# Reading a nanobody interface through its replacements

The target was a Defence against restriction A C-terminal domain-containing protein, possibly just one domain of it: MIFVPLLHYFKCKNQYSGSEDGMRYLLSPGKRSVPDPDGGEGAQKEEAILTVDIWPDPWALDRTDPALRRKMVFPLTDEGRAAAAEYLSSAYSTDLALWKQRPSILDCEPWSPPPKGEDAESGESK

The starting binder was a 122-residue nanobody (VHH): QVQLQESGGGLVQAGGSLRLSCAASGTDYEFYLMGWYRQAPGKERELVAGITVVGRTEYADSVKGRFTISRDNAKNTVYLQMNSLKPEDTAVYYCAVGLGVGGFRESRFDYWGQGTQVTVSS

The two are predicted to dock like this:
Amino acid sequence: MIFVPLLHYFKCKNQYSGSEDGMRYLLSPGKRSVPDPDGGEGAQKEEAILTVDIWPDPWALDRTDPALRRKMVFPLTDEGRAAAAEYLSSAYSTDLALWKQRPSILDCEPWSPPPKGEDAESGESK
Amino acid sequence: QVQLQESGGGLVQAGGSLRLSCAASGTDYEFYLMGWYRQAPGKERELVAGITVVGRTEYADSVKGRFTISRDNAKNTVYLQMNSLKPEDTAVYYCAVGLGVGGFRESRFDYWGQGTQVTVSS
């Protein structure tokens, strides 16, 4: 069963990480700027969001091939939480072959970013 | 800076078909909503079709049975297959994407393409 905490958990600025049978997921509260249709050309507004990251076992998100990572953003509302739960269930059932691979850490290597020299991904190095 | 690029518009005879595509770039995330709107001269922009990330769809009554929306989440791309085209389908078609939940209202879409012209001749 894919567990998603209630909205209040995220409103308290908590992240939640879980897994379902080889599918790992991370739920993160945050904010982003989006175009403001009521504010004229180029205007922006902030929205509270819930970010969902999904990736296969066995490595941490930042050590997993970017091609295998999925990211979705939802409003930080009760409806957004429900949509995130629906999305996680759908992602699990749609790509079962990917999740069921479950390679052993003894048989594979974690992904690494390209060598230093150009770090356009900015700031999130490990 | 999210960017949307529509393609596939053009001139077609009544009864013909077109396939519109729209790819979202400039972001590392997918959108809950993707959709197509259209605006004919002198008319308000209207929803043609919408699709959620889990595949739920909605169509304008005027296009049901003729148009099919689909999406490829890995490519961050939405498609509109338009069959049995009528002169009344002539419009600029706009791709739109957003984070909104609870329906396909225009306010649920955050980013819009520049539009592609579809002209159906009789």
């Amino acid at each position: 069963m894919i567990f998603v905490p209630l909205l209040h958990y995220f409103k308290c600025k908590n992240q939640y990480s879980g897994s379902e049978d080889g599918m790992r997921y991370l739920l993160s509260p945050g904010k982003r700027s989006v175009p403001d249709p009521d504010g004229g050309e180029g205007a922006q507004k902030e929205e509270a969001i819930l970010t969902v990251d999904i990736w296969p076992d066995p490595w941490a998100l930042d050590r997993t091939d970017p091609a295998l990572r999925r990211k979705m953003v939802f409003p930080l509302t009760d409806e957004g939480r429900a949509a995130a739960a629906e999305y996680l269930s759908s992602a699990y059932s749609t790509d079962l072959a990917l999740w069921k691979q479950r390679p052993s850490i003894l048989d594979c290597e974690p992904w690494s970013p390209p060598p230093k020299g150009e770090d356009a991904e900015s700031g999130e190095s490990k | 800076q999210v960017q949307l690029q529509e393609s596939g518009g053009g001139l077609v005879q009544a009864g013909g078909s077109l396939r519109l595509s729209c790819a979202a770039s400039g972001t590392d995330y997918e959108f809950y909503l993707m959709g197509w709107y259209r605006q004919a001269p002198g008319k308000e922009r209207e929803l043609v079709a919408g699709i959620t990330v889990v595949g739920r769809t909605e169509y304008a009554d005027s296009v049901k049975g003729r148009f099919t929306i689909s999406r490829d989440n890995a490519k961050n791309t939405v498609y509109l297959q338009m069959n049995s085209l009528k002169p009344e389908d002539t419009a600029v078609y706009y791709c739109a994407v957003g984070l909104g939940v609870g329906g396909f209202r225009e306010s649920r879409f955050d980013y819009w393409g520049q539009g592609t012209q579809v002209t159906v001749s009789s």

The site combined the target's strand residues, chiefly Arg32 and Arg70 through Pro75, with a helical surface bearing Glu79, Ala83, Glu86, Tyr87 and Ser90. At the start, the binder's CDR1 loop lay along the strand, CDR2 met the helical surface, and CDR3 reached Arg32, Val73, Pro75 and Glu79. Numbering runs sequentially along each chain, not by an antibody scheme.

All structures here were predicted, and the binding outcomes were computed from their interfaces rather than measured. Each variant was built on, and compared with, the best design up to that point, called the working design.

## 1. R108E

The predicted consequence of R108E for complex formation was a gain. Neither arginine nor glutamate at this CDR3 position kept steady contact with the target, so the contacts did not explain the benefit of reversing the charge. Glu108 entered the working design.

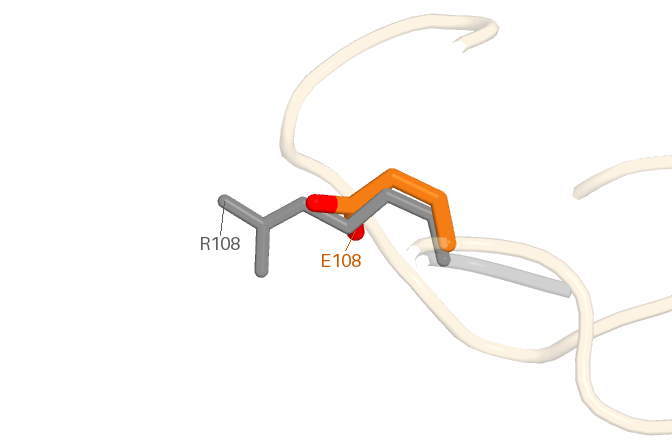
R108E, with no target residue near enough to draw; close-ups show old side chains in gray, new ones in orange and target residues in blue. The close-ups each come from a single predicted structure, whose polar contacts are dashed; the text follows the consensus of the predictions, so the two can differ.

## 2. Y111R

Variant Y111R behaved as an improved binder in the prediction. Tyr111 in CDR3 had only grazed the target's Arg32 through Pro35, and arginine made no lasting contact. Little was given up, but no new interaction accounted for the gain. Arg111 was carried forward.

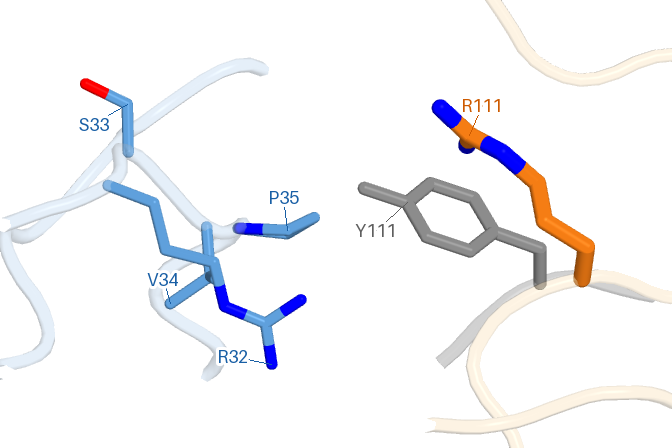
Y111R beside the target's Arg32, Ser33, Val34 and Pro35.

## 3. E30Q and Y32Q

E30Q and Y32Q, applied together in CDR1, yielded a looser predicted binder. Gln30 kept the backbone hydrogen bond to the target's Lys71 and the packing on Met72, but lost glutamate's salt bridge to Arg70 and hydrogen bond to Tyr87. Gln32 still met the target's Phe74 but lacked tyrosine's contacts with Met72, Ala83 and Glu86. The binder's Asp28 also lost its salt bridge to Lys71. Either replacement could have been responsible, and neither was kept.

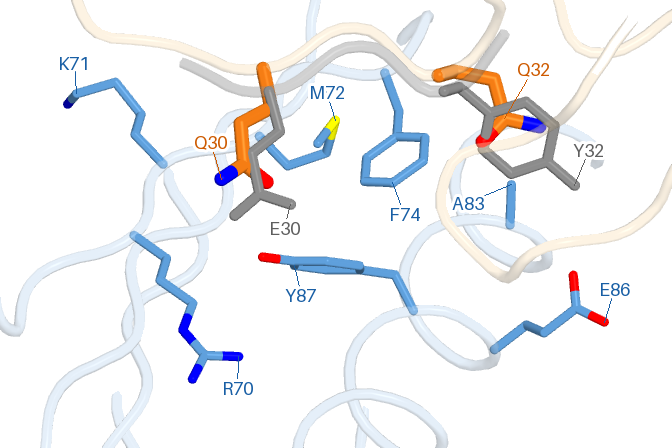
E30Q and Y32Q among the target's Arg70, Lys71, Met72, Phe74, Ala83, Glu86 and Tyr87.

## 4. G103S

There was reason to expect that G103S made binding weaker. Neither residue at this CDR3 position steadily touched the target. Glycine permits backbone angles that serine disfavors, so the loop's shape may have suffered, although the contacts offered no explanation. Gly103 stayed.

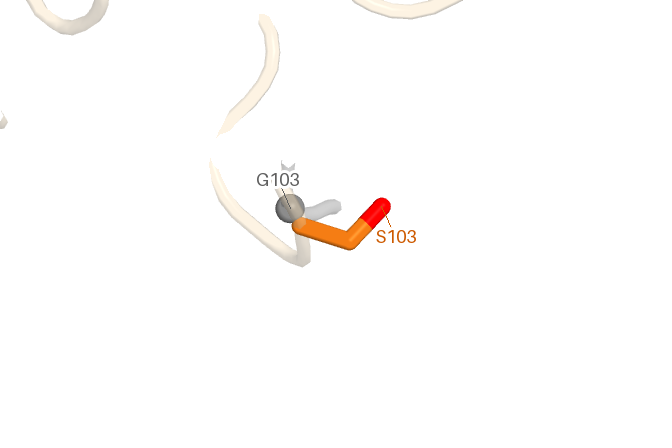
G103S, with no target residue close enough to draw.

## 5. L99W

For L99W, the computed effect on complex formation was a gain. Tryptophan, like leucine, packed against the target's Val73 from CDR3. Elsewhere, the binder's Tyr29 gained packing on the target's Met72, and its Glu30 on Tyr87. The larger ring may therefore have helped seat CDR1 more closely. Trp99 joined the working design.

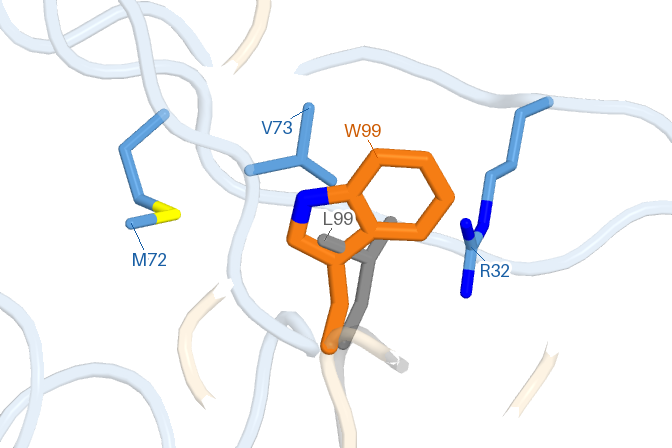
L99W near the target's Arg32, Met72 and Val73.

## 6. F31W

Variant F31W was modelled as a compromised binder. Both rings at this CDR1 position merely brushed the target's Met72, but with tryptophan the binder's Tyr29 lost its packing on Met72 and Val73. The extra bulk probably disturbed the loop while adding nothing itself. Phe31 was retained.

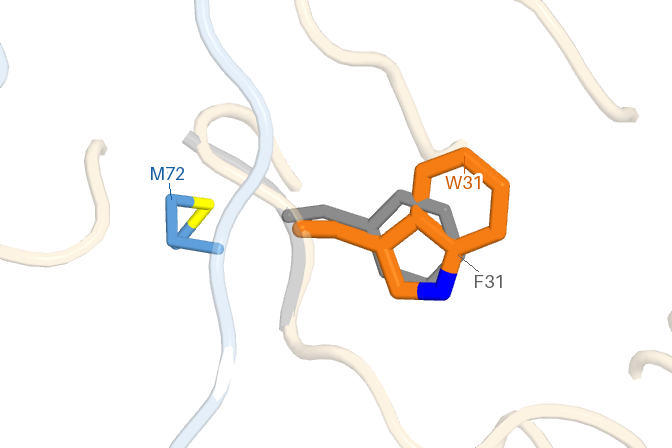
F31W beside the target's Met72.

## 7. V54R

V54R yielded a far looser binder in the prediction. Val54 in CDR2 had rested against the target's Glu86 and Ser90. Arginine might seem a natural partner for that glutamate, but the variant could not be placed reliably on the target. The spot may have required a compact side chain, and valine remained.

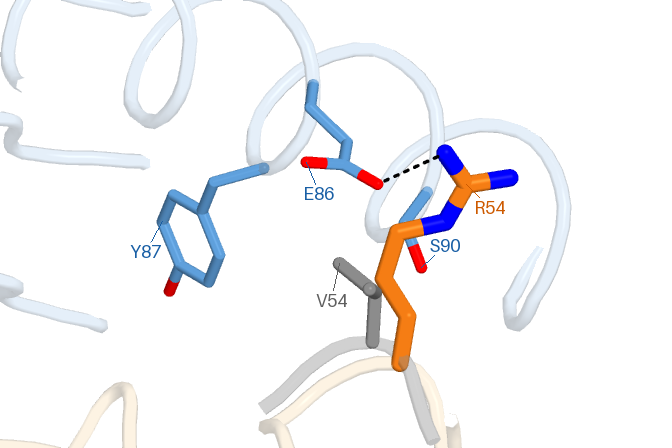
V54R with the target's Glu86, Tyr87 and Ser90.

## 8. V53W and V54E

Together, V53W and V54E were expected to make binding much weaker. In CDR2, Trp53 preserved valine's packing on the target's Met72 and Tyr87, whereas Glu54 left Glu86 and Ser90 and only skimmed Ala83. The binder shifted, breaking its Tyr29–Met72, Glu30–Arg70 and Tyr32–Ala83 contacts with the target. Bulk at 53 or repulsion between Glu54 and the target's Glu86 could have been responsible. Both valines stayed.

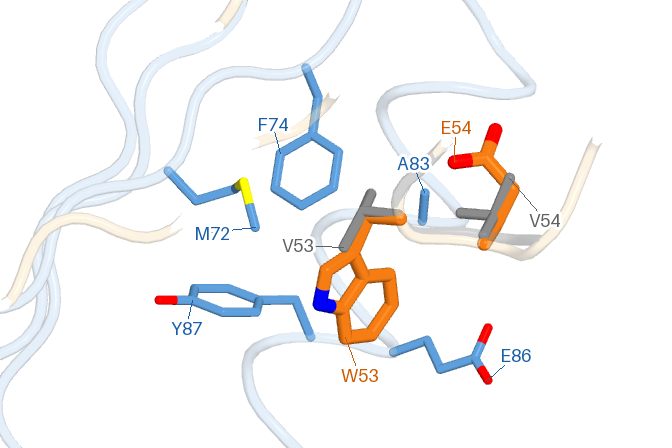
V53W and V54E near the target's Met72, Phe74, Ala83, Glu86 and Tyr87, with the old binder laid onto the new pose.

## 9. S107G and R111Y

S107G with R111Y brought a predicted gain in complex formation. Neither CDR3 position held a steady target contact before or after. Glycine may have eased the loop's conformation, but the contacts could not show this, and the pairing prevented crediting either replacement. Both were carried forward, returning position 111 to its original tyrosine.

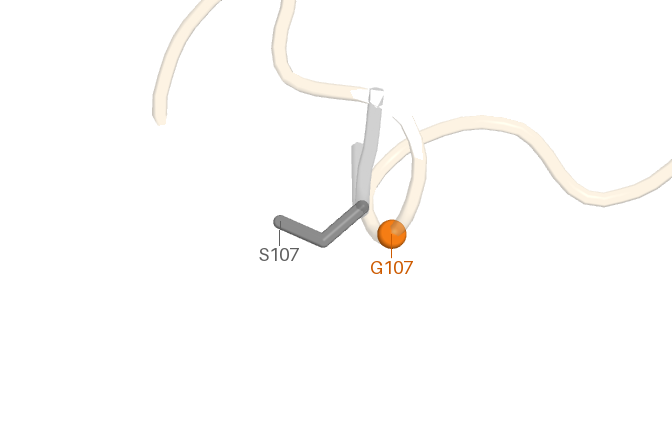
S107G, with no target residue within drawing range.

## 10. E30R and Y32N

The variant carrying E30R and Y32N behaved as a severely compromised binder in the model. Of glutamate's contacts, Arg30 retained only the packing on the target's Met72, and it brought a positive charge where Arg70 had paired with a negative one. The shorter Asn32 lost the hydrogen bond to the target's Glu86 and hardly reached Phe74 or Ala83. The binder's Trp99 also lost packing it had been making on the target's Arg32. The pair was discarded.

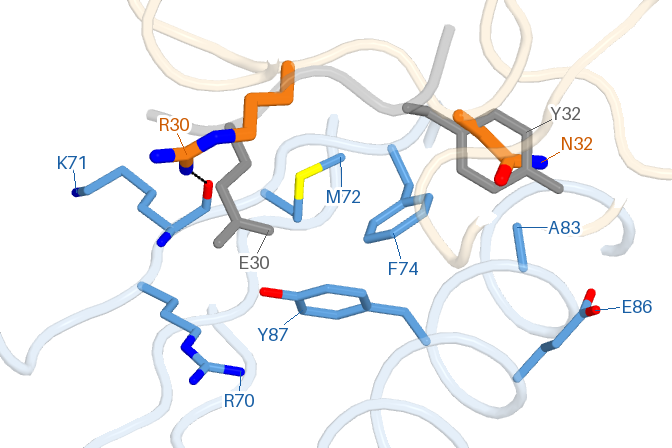
E30R and Y32N among the target's Arg70, Lys71, Met72, Phe74, Ala83, Glu86 and Tyr87.

## 11. E30L

E30L, applied alone, yielded a much looser predicted binder. Leucine preserved the backbone hydrogen bond to the target's Lys71 and the packing on Met72 and Tyr87. Only the salt bridge to Arg70 and the hydrogen bond to Tyr87 disappeared, which pointed to the carboxylate as the valuable part of the side chain. Glu30 was kept.

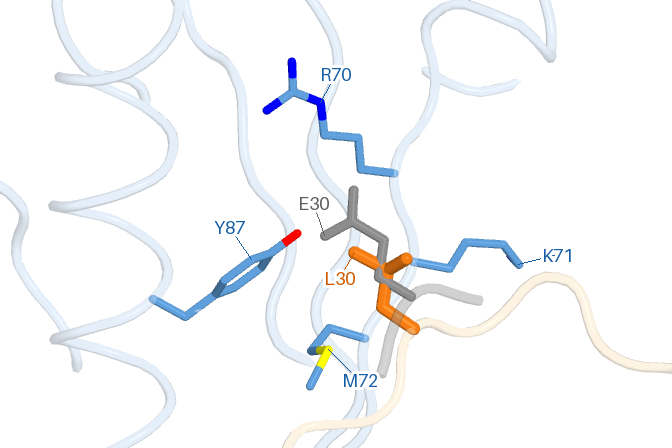
E30L facing the target's Arg70, Lys71, Met72 and Tyr87.

## 12. Y32R

There was reason to expect weaker binding from Y32R. The new arginine lay against the target's Met72 and Phe74, but lost tyrosine's packing on Ala83 and formed no salt bridge to replace the hydrogen bond to Glu86. The binder's Val101 also left Ala83. Tyrosine, a flat ring tipped with a hydroxyl, apparently suited this partly nonpolar patch better, and it stayed.

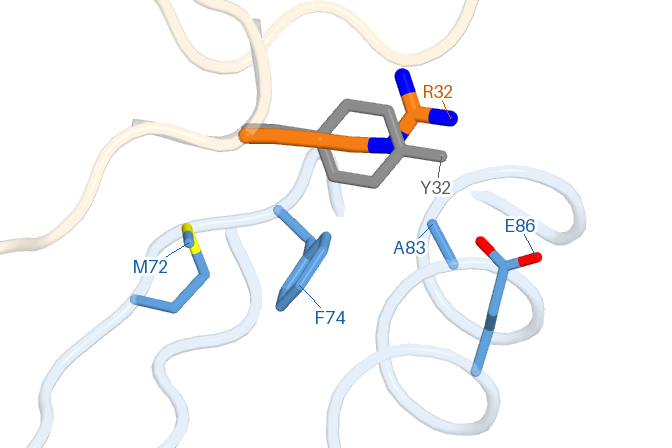
Y32R with the target's Met72, Phe74, Ala83 and Glu86.

## 13. E30Y

The computed consequence of E30Y for complex formation was a large loss. No dependable pose emerged, so new contacts could not be read. A bulky, neutral ring could not reproduce glutamate's charge pairing with the target's Arg70, and it may also have crowded the site. The working design was unchanged.

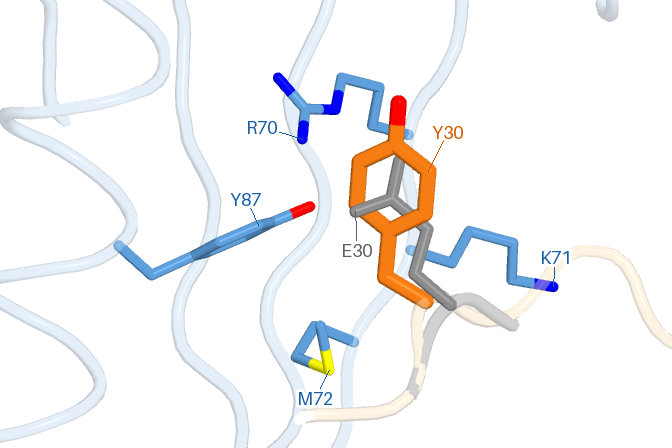
E30Y laid onto the earlier design's pose, near the target's Arg70, Lys71, Met72 and Tyr87.

## 14. E30S

Variant E30S was predicted to be a badly compromised binder. Serine still touched the target's Met72 but lost Arg70 and Tyr87, and its backbone hydrogen bond moved from Lys71 to Val73 as the binder shifted. The binder's Tyr29 traded the target's Lys71 and Met72 for Arg32 and Ile49, its Asp28 paired with that same arginine, and its Tyr32 left Phe74. This slippage suggested that Glu30, which was retained, helped hold CDR1 in register along the strand.

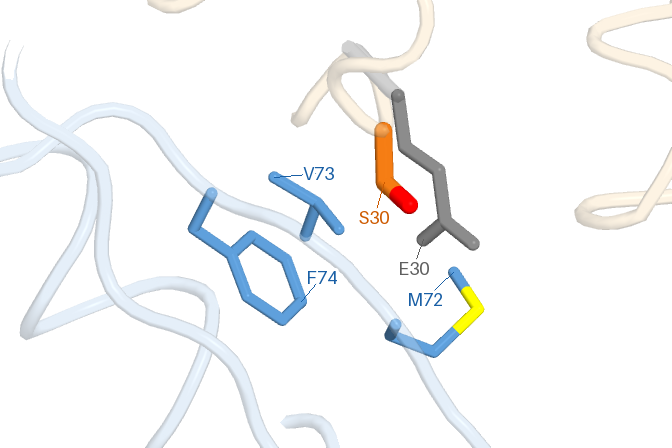
E30S near the target's Met72, Val73 and Phe74, with the old binder laid onto the new pose.

## 15. Y29E and Y32P

Y29E and Y32P together yielded a far looser modelled binder, with no trustworthy pose. They removed the CDR1 ring that had covered the target's Lys71, Met72 and Val73, along with the one that had engaged Phe74, Ala83 and Glu86. Proline also restricts the backbone and may have distorted the loop. Neither replacement was adopted.

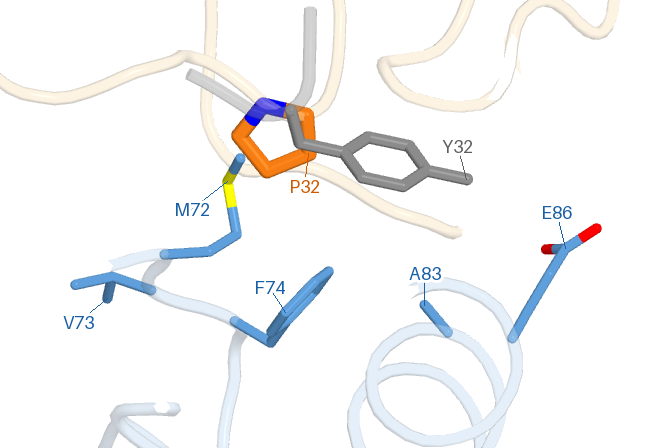
Y32P beside the target's Met72, Val73, Phe74, Ala83 and Glu86.

## 16. R56N

R56N was expected to make binding neither appreciably stronger nor weaker. Arg56 in CDR2 had formed a salt bridge with the target's Glu86, which asparagine scarcely reached. That bridge apparently contributed little, as can happen when water competes for both charges. The working design kept Arg56.

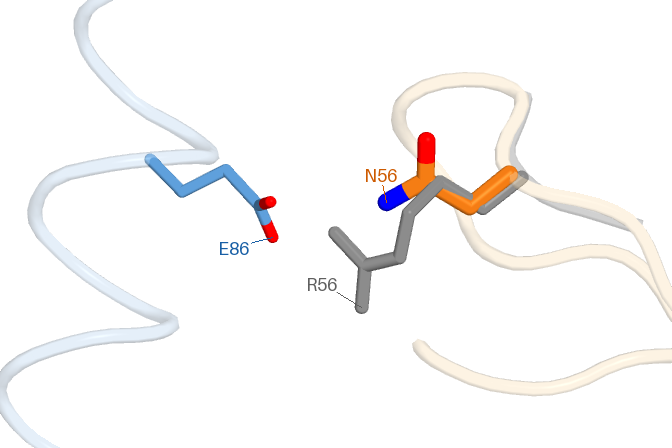
R56N beside the target's Glu86.

## 17. Y29L and Y32P

For Y29L with Y32P, the predicted effect on complex formation was a large loss, again without a reliable pose. Leucine was chemically a closer match than glutamate for the target's Met72 and Val73, yet it did not rescue the design. Because both pairs included Pro32, the separate importance of the binder's Tyr29 remained unresolved. Both tyrosines stayed.

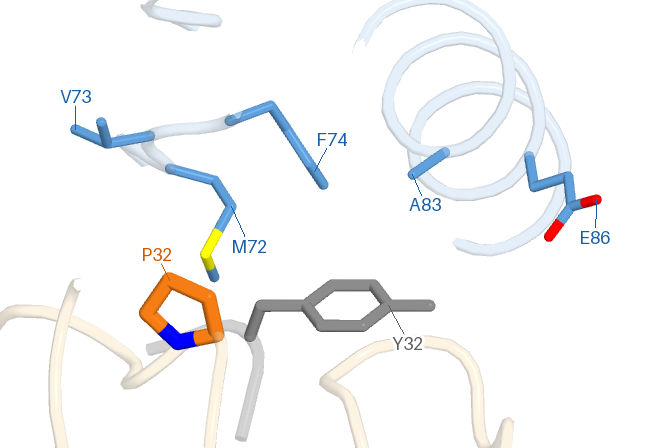
Y32P with the target's Met72, Val73, Phe74, Ala83 and Glu86.

## 18. D28N

In the prediction, variant D28N behaved as a binder roughly equivalent to the working design. Asp28 in CDR1 had paired with the target's Lys71 at the start but by now made only glancing contact. Asparagine packed against that lysine, so the charge seemed dispensable. The replacement was not carried forward.

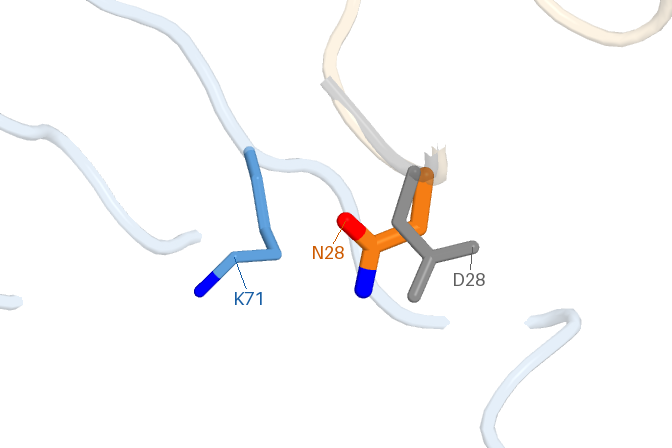
D28N beside the target's Lys71.

## The final design and what the target wants

The best design overall was variant 9, which differed from the start by L99W, S107G and R108E: QVQLQESGGGLVQAGGSLRLSCAASGTDYEFYLMGWYRQAPGKERELVAGITVVGRTEYADSVKGRFTISRDNAKNTVYLQMNSLKPEDTAVYYCAVGWGVGGFREGEFDYWGQGTQVTVSS

Its interface was modelled with confidence, and it was predicted to bind far better than the starting nanobody.

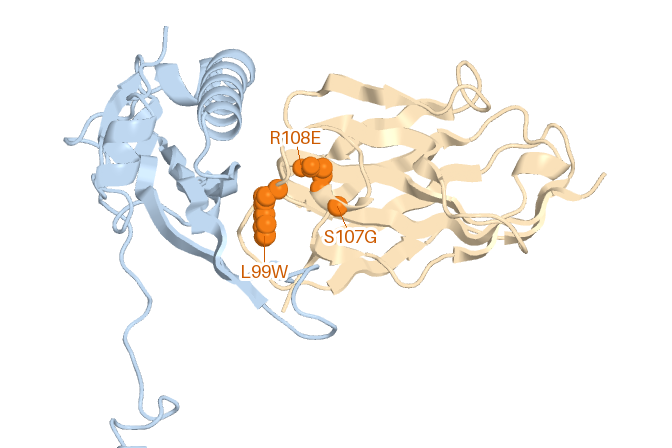
The final complex, with the target in pale blue, the binder in pale orange and side chains that differ from the start as orange spheres.

The predictions favored an interface anchored by CDR1. Position 30 needed glutamate, pairing with the target's Arg70 and hydrogen bonding to Tyr87 while its backbone bonded to Lys71. Position 32 did best with tyrosine, spanning the target's Phe74, Ala83 and Glu86. The binder's Tyr29 covered Lys71 through Val73 on the target, though it was never replaced alone.

In CDR2, the predictions favored compact valines against the target's Met72, Glu86, Tyr87 and Ser90, with firmer evidence at 54 than at 53. In CDR3, they favored tryptophan at 99, against the target's Arg32 and Val73, and a loop with Gly103, Glu108 and, tentatively, Gly107. The binder's Val101, on the target's Pro75, Glu79 and Ala83, and its Asp110, paired with Arg32, went untested.

The charges at binder positions 28 and 56 appeared optional. What the predictions argued against was removing the carboxylate at 30, giving up the ring at 32, enlarging Phe31, or placing a long, charged side chain at 54.